Interviewer: A protein surface mixes greasy side chains that favor burial with polar groups that give up water only reluctantly. How can a small binder satisfy both? Here the target is an N-acetylmuramidase family protein from Xanthomonas oryzae, and the binder has 64 residues.

The target sequence is: MGLIRILYERHWFRKLTNPSKKQPSPYEATHPNICGPAYKRAKKNKKGEYVEKKTGNIVQEDDIYGSPGIHQYKRLLIAYKLNQEAALQSCSWGKFQIMGFNYKVAGFASVKEFTKAMSLSDAEHMKAFLKFAKSNPTLLEGLQNKDYEKIAEGHNGGSWRHINPDYATNIEKYYNDYTRTSKK

The starting binder is: MSAMERAALRLHDDFEDAVTDFGRRFGDDDDDDDRRERFRRFIRKFREKFDKLIDLITELLREL

The predicted pose of the binder on its target:
Amino acid sequence: MGLIRILYERHWFRKLTNPSKKQPSPYEATHPNICGPAYKRAKKNKKGEYVEKKTGNIVQEDDIYGSPGIHQYKRLLIAYKLNQEAALQSCSWGKFQIMGFNYKVAGFASVKEFTKAMSLSDAEHMKAFLKFAKSNPTLLEGLQNKDYEKIAEGHNGGSWRHINPDYATNIEKYYNDYTRTSKK
Amino acid sequence: MSAMERAALRLHDDFEDAVTDFGRRFGDDDDDDDRRERFRRFIRKFREKFDKLIDLITELLREL
């Protein structure tokens, strides 16, 4: 069984580990790479610098979302050693990229049970998504009306977040090429 | 798992694969208005597959 897909969100770890709503997390000073403001979306330029997509500013590698897979798990493991519950809740999980803090509405008694189920099968991913959608009025309305902007808004993550509108023109070209060569 | 669940997961995997491969191969533009219009075009281009996926999901929701 391969690694399930995750995305680590350091601003959620900050929020979930603050001592109160008005005090910063103690881990922001000591572990800024996994506790702090939201990661930025950036791409590497010809000089090897990371350039933030929204601003054009040069940003540090530790401040961007970065590569999927092992990179995200390395962040999770550091956070997990500091606070297991907060770390698991601060990731989106599986095919539908449900945030761990949504474990109750996804049908689980704890975030540990949620993440364990995501490791078991694709059927568990679908079941969790259906329960999440049933409790999310914007997402449910979007699904019922095939309102894809509402689906993207209501989910605020998962597969729909990974469908990046900034890539739409190139995605259309690539998908046409992909489907033509696959002949399904 | 039912045949309907299997079909929905397969359609979702095909989309994820295409989007992931696209993101790896091409850079990105930052204009928010262009982003929204590209999203609309992407949905329009794959409308039939998206509609079929949503039909399967909403049917599964009725069973839940």

Designer: Every structure and change in binding here is a computed prediction, unconfirmed by measurement. The starting binder has no reliable placement on the target. Each design adds substitutions to the parent sequence, meaning the best binder so far.

Interviewer: What does R47->V/K49->W do in the binder's second helix?

Designer: Predicted affinity is lower. Two positive side chains become hydrophobic, but neither version docks convincingly, so contacts cannot explain the loss.

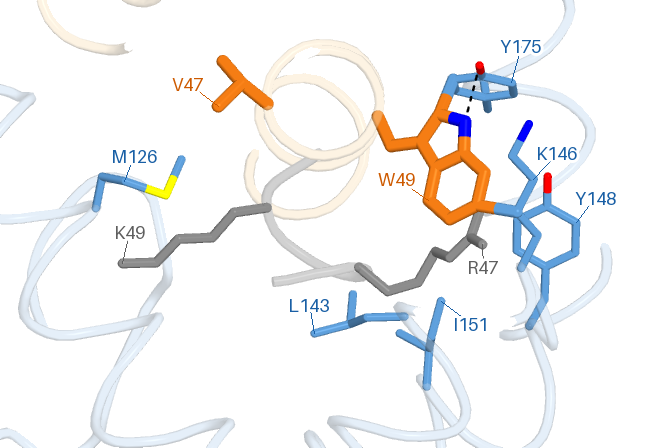
R47->V/K49->W near target L143, K146 and Y148, overlaid on the new pose, with old side chains gray, new ones orange and target residues blue. Each close-up shows one of several predicted models, with close polar atoms joined by dashes; the description keeps to bonds found in a majority of the models.

Interviewer: And D13->T/R35->P/R40->M, across both helices?

Designer: Predicted binding is essentially unchanged. Three charges disappear, the placement remains uncertain, and the parent sequence stays.

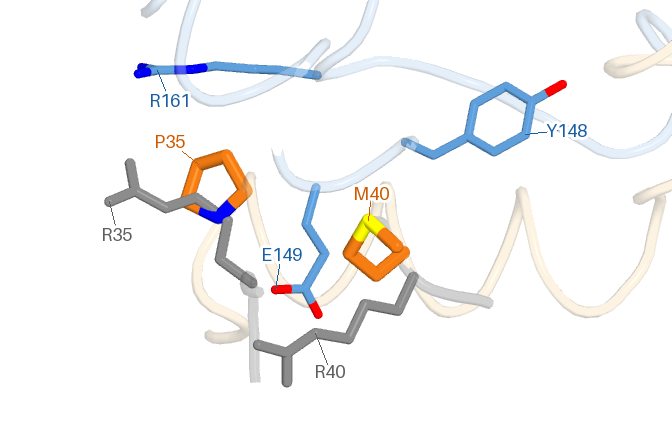
R35->P/R40->M overlaid on the new pose, with target Y148, E149 and R161.

Interviewer: What about I43->M/T58->N in the second helix?

Designer: Predicted affinity is higher, and this becomes the parent sequence. A defined pose emerges, with binder N58 hydrogen-bonding to the backbone of target L143, while M43 finds no consistent partner. Asparagine's amide may help anchor the helix, though the pair's effects cannot be separated.

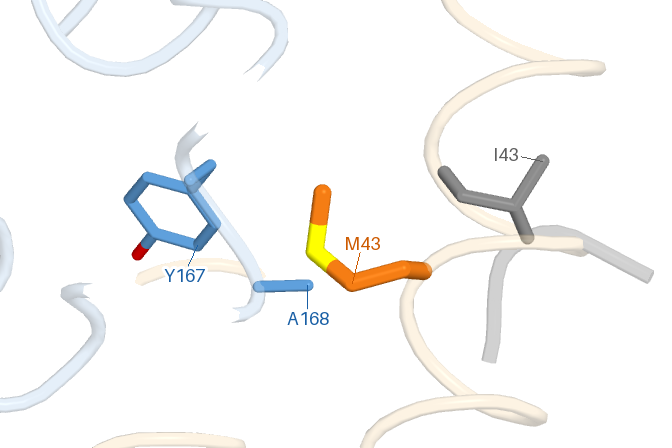
I43->M overlaid on the new pose, with target Y167 and A168.

Interviewer: How does L9->Y/D13->K/R24->M in the first helix fare?

Designer: It is predicted to be severely damaging, and the pose dissolves. In the parent sequence, L9 nestles against target F96, D122 and M126, D13 forms a salt bridge with target K95, and R24 has no regular partner. Tyrosine may crowd the leucine's site, and lysine would face a like charge.

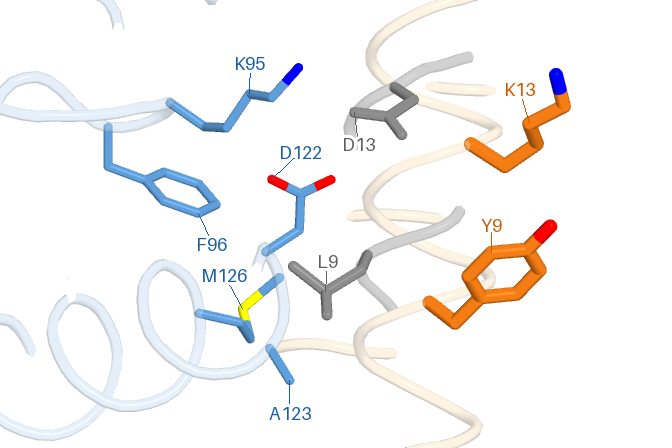
L9->Y/D13->K with target K95, F96, D122 and M126.

Interviewer: What happens with F15->Y/R24->K/F50->H/L53->I?

Designer: Predicted binding is greatly reduced, with no dependable pose. Binder F15 and F50 converge from opposite helices on target W160 and I163, while L53 grazes W160. Making both rings more polar plausibly spoils this hydrophobic cluster.

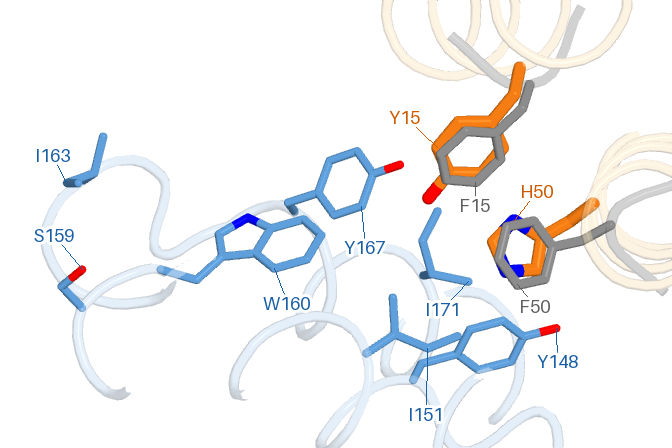
F15->Y/F50->H with target Y148, S159, W160 and I163.

Interviewer: And G23->Y/F50->M/N58->F?

Designer: Predicted affinity is much lower, and the docking becomes uncertain. Methionine lacks the flat ring that binder F50 lays against target Y148, W160 and I163, and phenylalanine cannot make N58's side-chain hydrogen bond. Either could matter, as could added bulk at the previously unengaged G23.

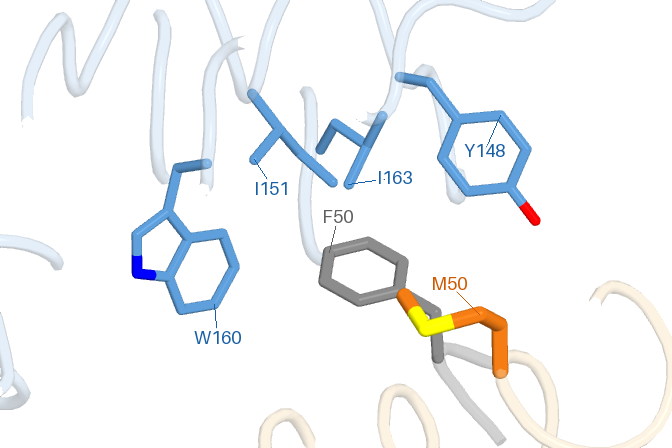
F50->M laid onto the earlier pose, with target Y148, W160 and I163.

Interviewer: What about L53->E/I54->A/L60->I along the second helix?

Designer: The combination is predicted to be highly damaging, leaving no clear pose. Binder I54 rests against target L143, K146 and Y148, and L60 against target M126 and L130. Alanine probably leaves a gap, while glutamate brings charge to the nonpolar edge of target W160.

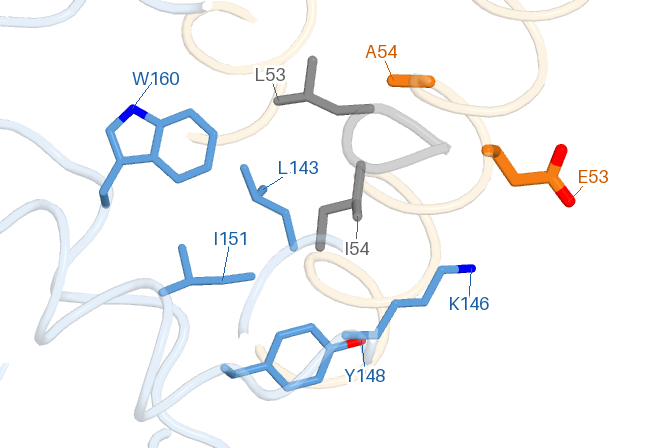
L53->E/I54->A laid onto the earlier pose, with target L143, Y148 and W160.

Interviewer: How does H12->N/E16->T/D29->L/F39->Y compare?

Designer: Predicted binding is improved, and all four carry forward. Binder N12 keeps histidine's contact with target F96 and hydrogen bond to W160, and adds a bond to the K95 backbone. T16 trades a salt bridge with target R5 for a hydrogen bond to S159. Y39 bonds to the backbone of target H162, where phenylalanine had no partner, and loop residue 29 stays unengaged. The added hydrogen bonds may together explain the gain.

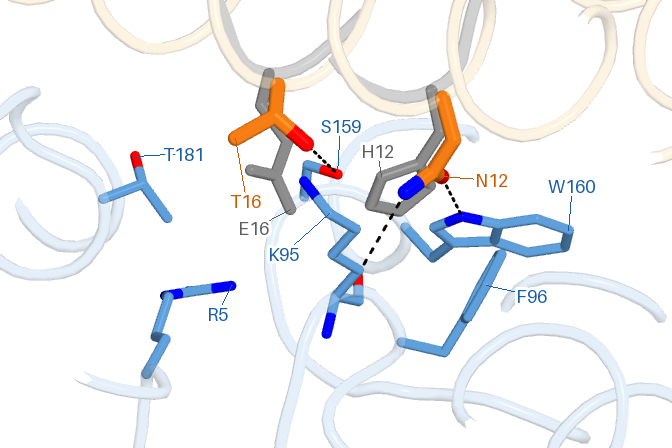
H12->N/E16->T with target R5, K95, F96, S159 and W160.

Interviewer: What comes of R24->P/R36->Q/F46->H/D51->E?

Designer: Predicted affinity drops sharply, and no trustworthy pose remains. Of these binder residues, only D51 has a steady contact, a hydrogen bond to target Y148. Glutamate may overreach it, but proline could also disrupt the first helix, and histidine could weaken the binder's own core.

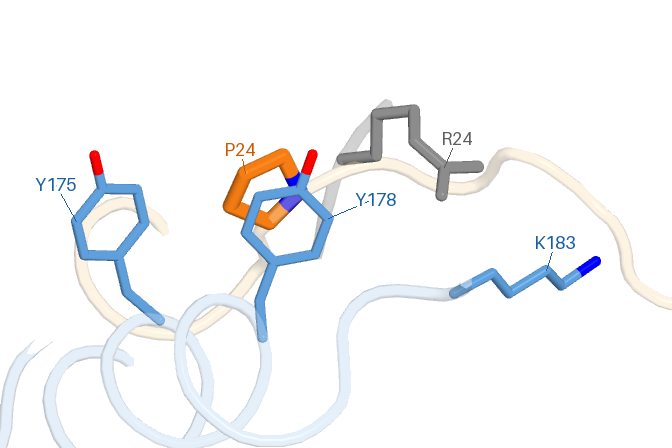
R24->P laid onto the earlier pose, with target Y175, Y178 and K183.

Interviewer: And T20->R/Y39->F?

Designer: Predicted binding is strongly reduced. Where threonine had no partner, binder R20 sits near target R5, suggesting repulsion. F39 lacks the hydroxyl for bonding to target H162 and meets Y174 instead. The pose shifts, and binder V19 also loses touch with H162.

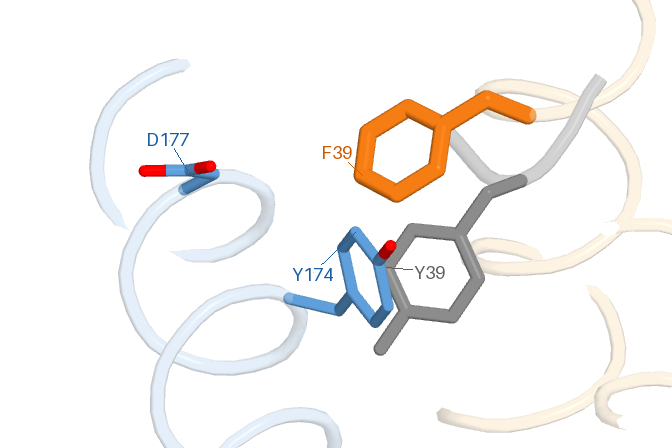
Y39->F overlaid on the new pose, with target Y174 and D177.

Interviewer: What does L9->Y/F15->N/R24->M/L53->W do?

Designer: Predicted affinity is far lower, with the placement unresolved. Asparagine removes the binder ring lying against target S159 and W160, while tyrosine and tryptophan enlarge two leucines already touching the target. The likely problem is a cavity in one place and crowding in others.

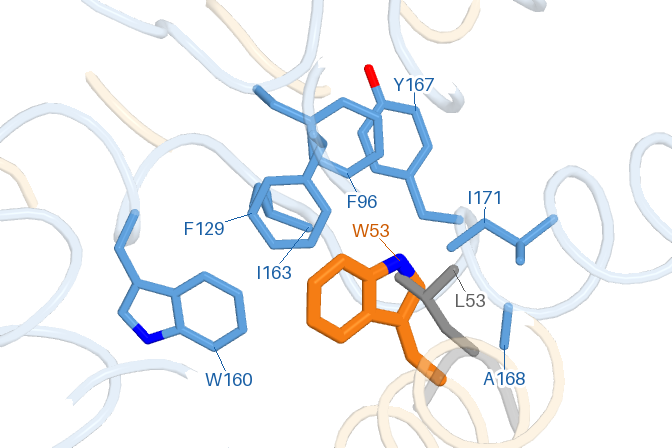
L53->W with target F96, F129, W160 and I163.

Interviewer: What about A8->S/A18->R/F22->M/Y39->M?

Designer: These are predicted to be very damaging, and the pose is lost. Methionine cannot reproduce binder Y39's bond to target H162. However, a pose exists earlier with F39, so the three first-helix substitutions may contribute, despite those positions touching the target lightly or not at all.

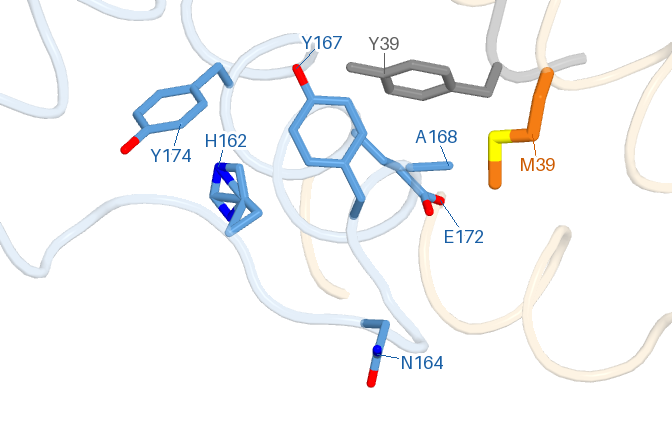
Y39->M with target H162, N164 and Y167.

Interviewer: How does T20->D/D51->N fare?

Designer: The pair is predicted to be advantageous and joins the parent sequence. In a shifted pose, binder D20 gains a salt bridge with target R5, while N51 keeps the hydrogen bond to target Y148 and adds contact with K146. Alongside the arginine result, this suggests position 20 suits a negative charge, though neither design isolates it.

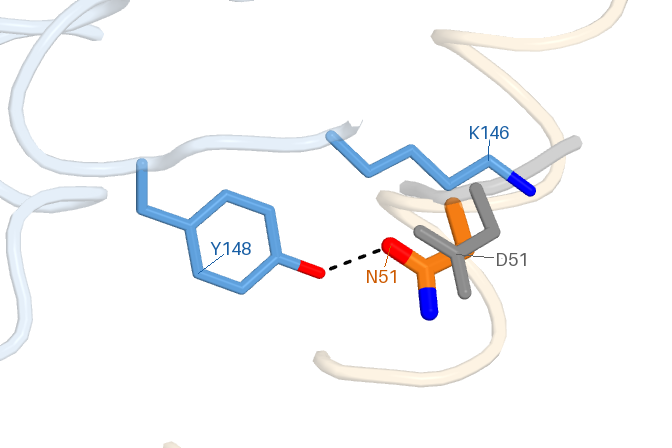
D51->N with target K146 and Y148.

Interviewer: And N12->M/D30->N/R36->V/N51->G?

Designer: Predicted binding is markedly reduced. Binder M12 still touches target K95 and F96 but loses both hydrogen bonds, and G51 loses the bond to target Y148. Positions 30 and 36 have little contact to lose. The pose moves, and binder T16 and V19 leave target S159. Nonpolar contact apparently cannot replace these directional bonds.

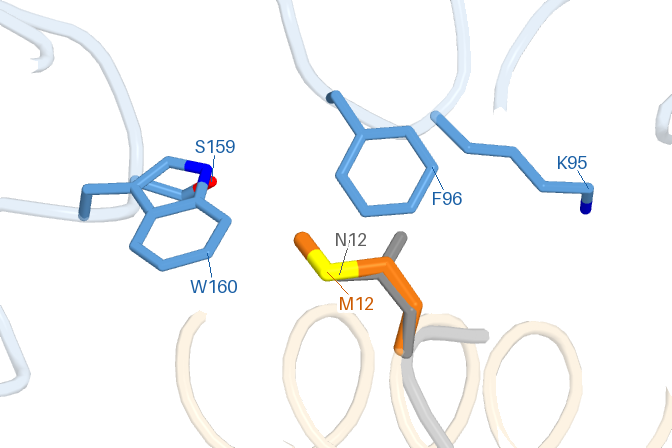
N12->M with target K95, F96, S159 and W160.

Interviewer: What happens with E5->R/R36->L/M43->F/L53->G?

Designer: Predicted affinity falls steeply, with no credible docking. All four original binder residues only brush the target, so contacts explain little. Glycine at 53 may destabilize the second helix beside target W160.

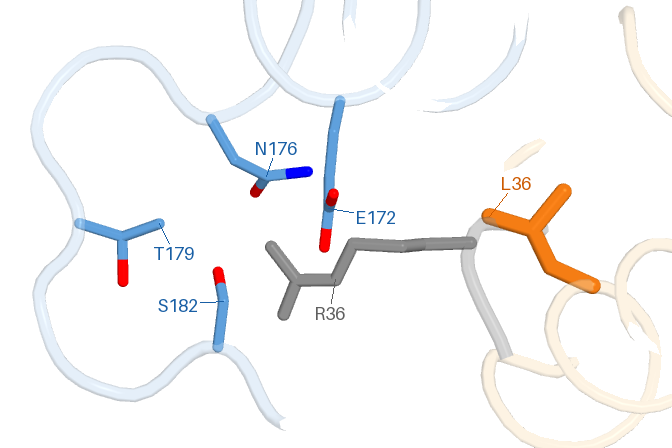
R36->L laid onto the earlier pose, with target E172, N176 and T179.

Interviewer: What about G23->K/F26->H/L64->M?

Designer: Predicted affinity is higher, making this the parent sequence. Unlike glycine, binder K23 reaches target H162, lying against it and forming a hydrogen bond, despite the nearby positive charge of target R41. H26 remains unengaged, and terminal M64 keeps leucine's contacts with target L130, K131 and K134. Binder D31 gains contact with target K53, while T16 loses its bond to S159. Lysine's reach is a plausible, unisolated cause.

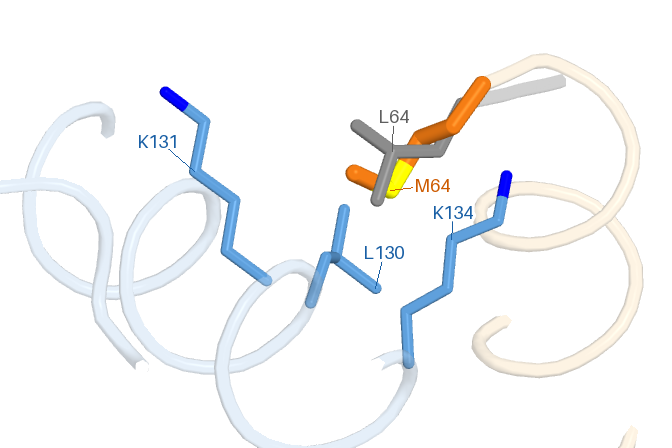
L64->M with target L130, K131 and K134.

Interviewer: And E5->N/D30->G/R40->M/L60->F?

Designer: Predicted binding is greatly reduced. Binder R40 gives up contact with target P165 and a salt bridge with D166, and methionine meets Y175 instead. N5 and F60 touch target M126, while G30 loses a glancing contact with target R41. The pose shifts, creating a salt bridge from binder R47 to target E172 but breaking N12's bond to W160. R40->M is part of a tolerated set earlier, so the arginine may matter only once a pose exists.

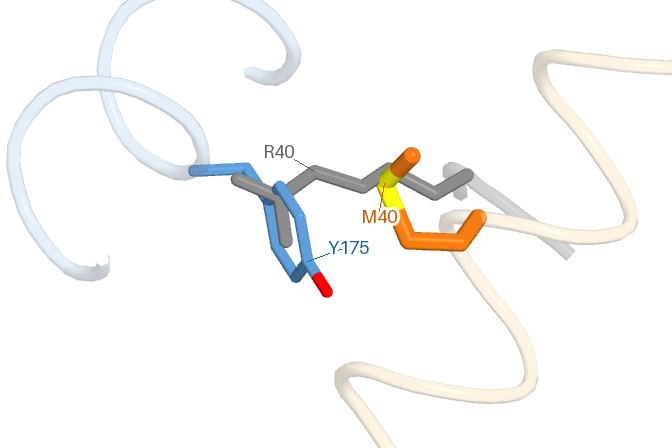
R40->M overlaid on the new pose, with target Y175.

Interviewer: Which design is best overall?

Designer: The parent sequence that gains G23->K/F26->H/L64->M. Its predicted binding is far better than the start's, with a confidently modelled interface.

Its sequence is: MSAMERAALRLNDDFTDAVDDFKRRHGDLDDDDDRRERYRRFMRKFREKFNKLIDLINELLREM

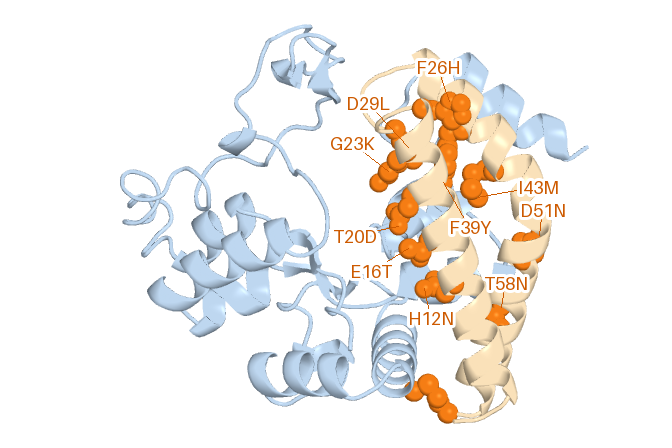
The final complex, with the target pale blue, the binder pale orange and side chains differing from the start as orange spheres.

Interviewer: What does this target want from a binder?

Designer: The predictions favor a fitted hydrophobic center: binder F15 and F50 against target W160 and I163, L9 against F96 and M126, I54 against L143, and L60, L61 and M64 around L130.

Around it, they favor hydrogen bonds from binder N12 to target K95 and W160, N51 to Y148, N58 to L143, and Y39 and K23 to H162. Complementary charges complete the rim, with binder D13, D20, D28 and D55 facing target K95, R5, R41 and K146, and binder R40 facing target D166.

They disfavor polar replacements for the central rings, resizing the contacting aliphatic side chains, removing those hydrogen bonds, positive charge at binder positions 13 and 20, and probably new proline or glycine within the helices. Because substitutions come in groups, each single-position preference remains an inference.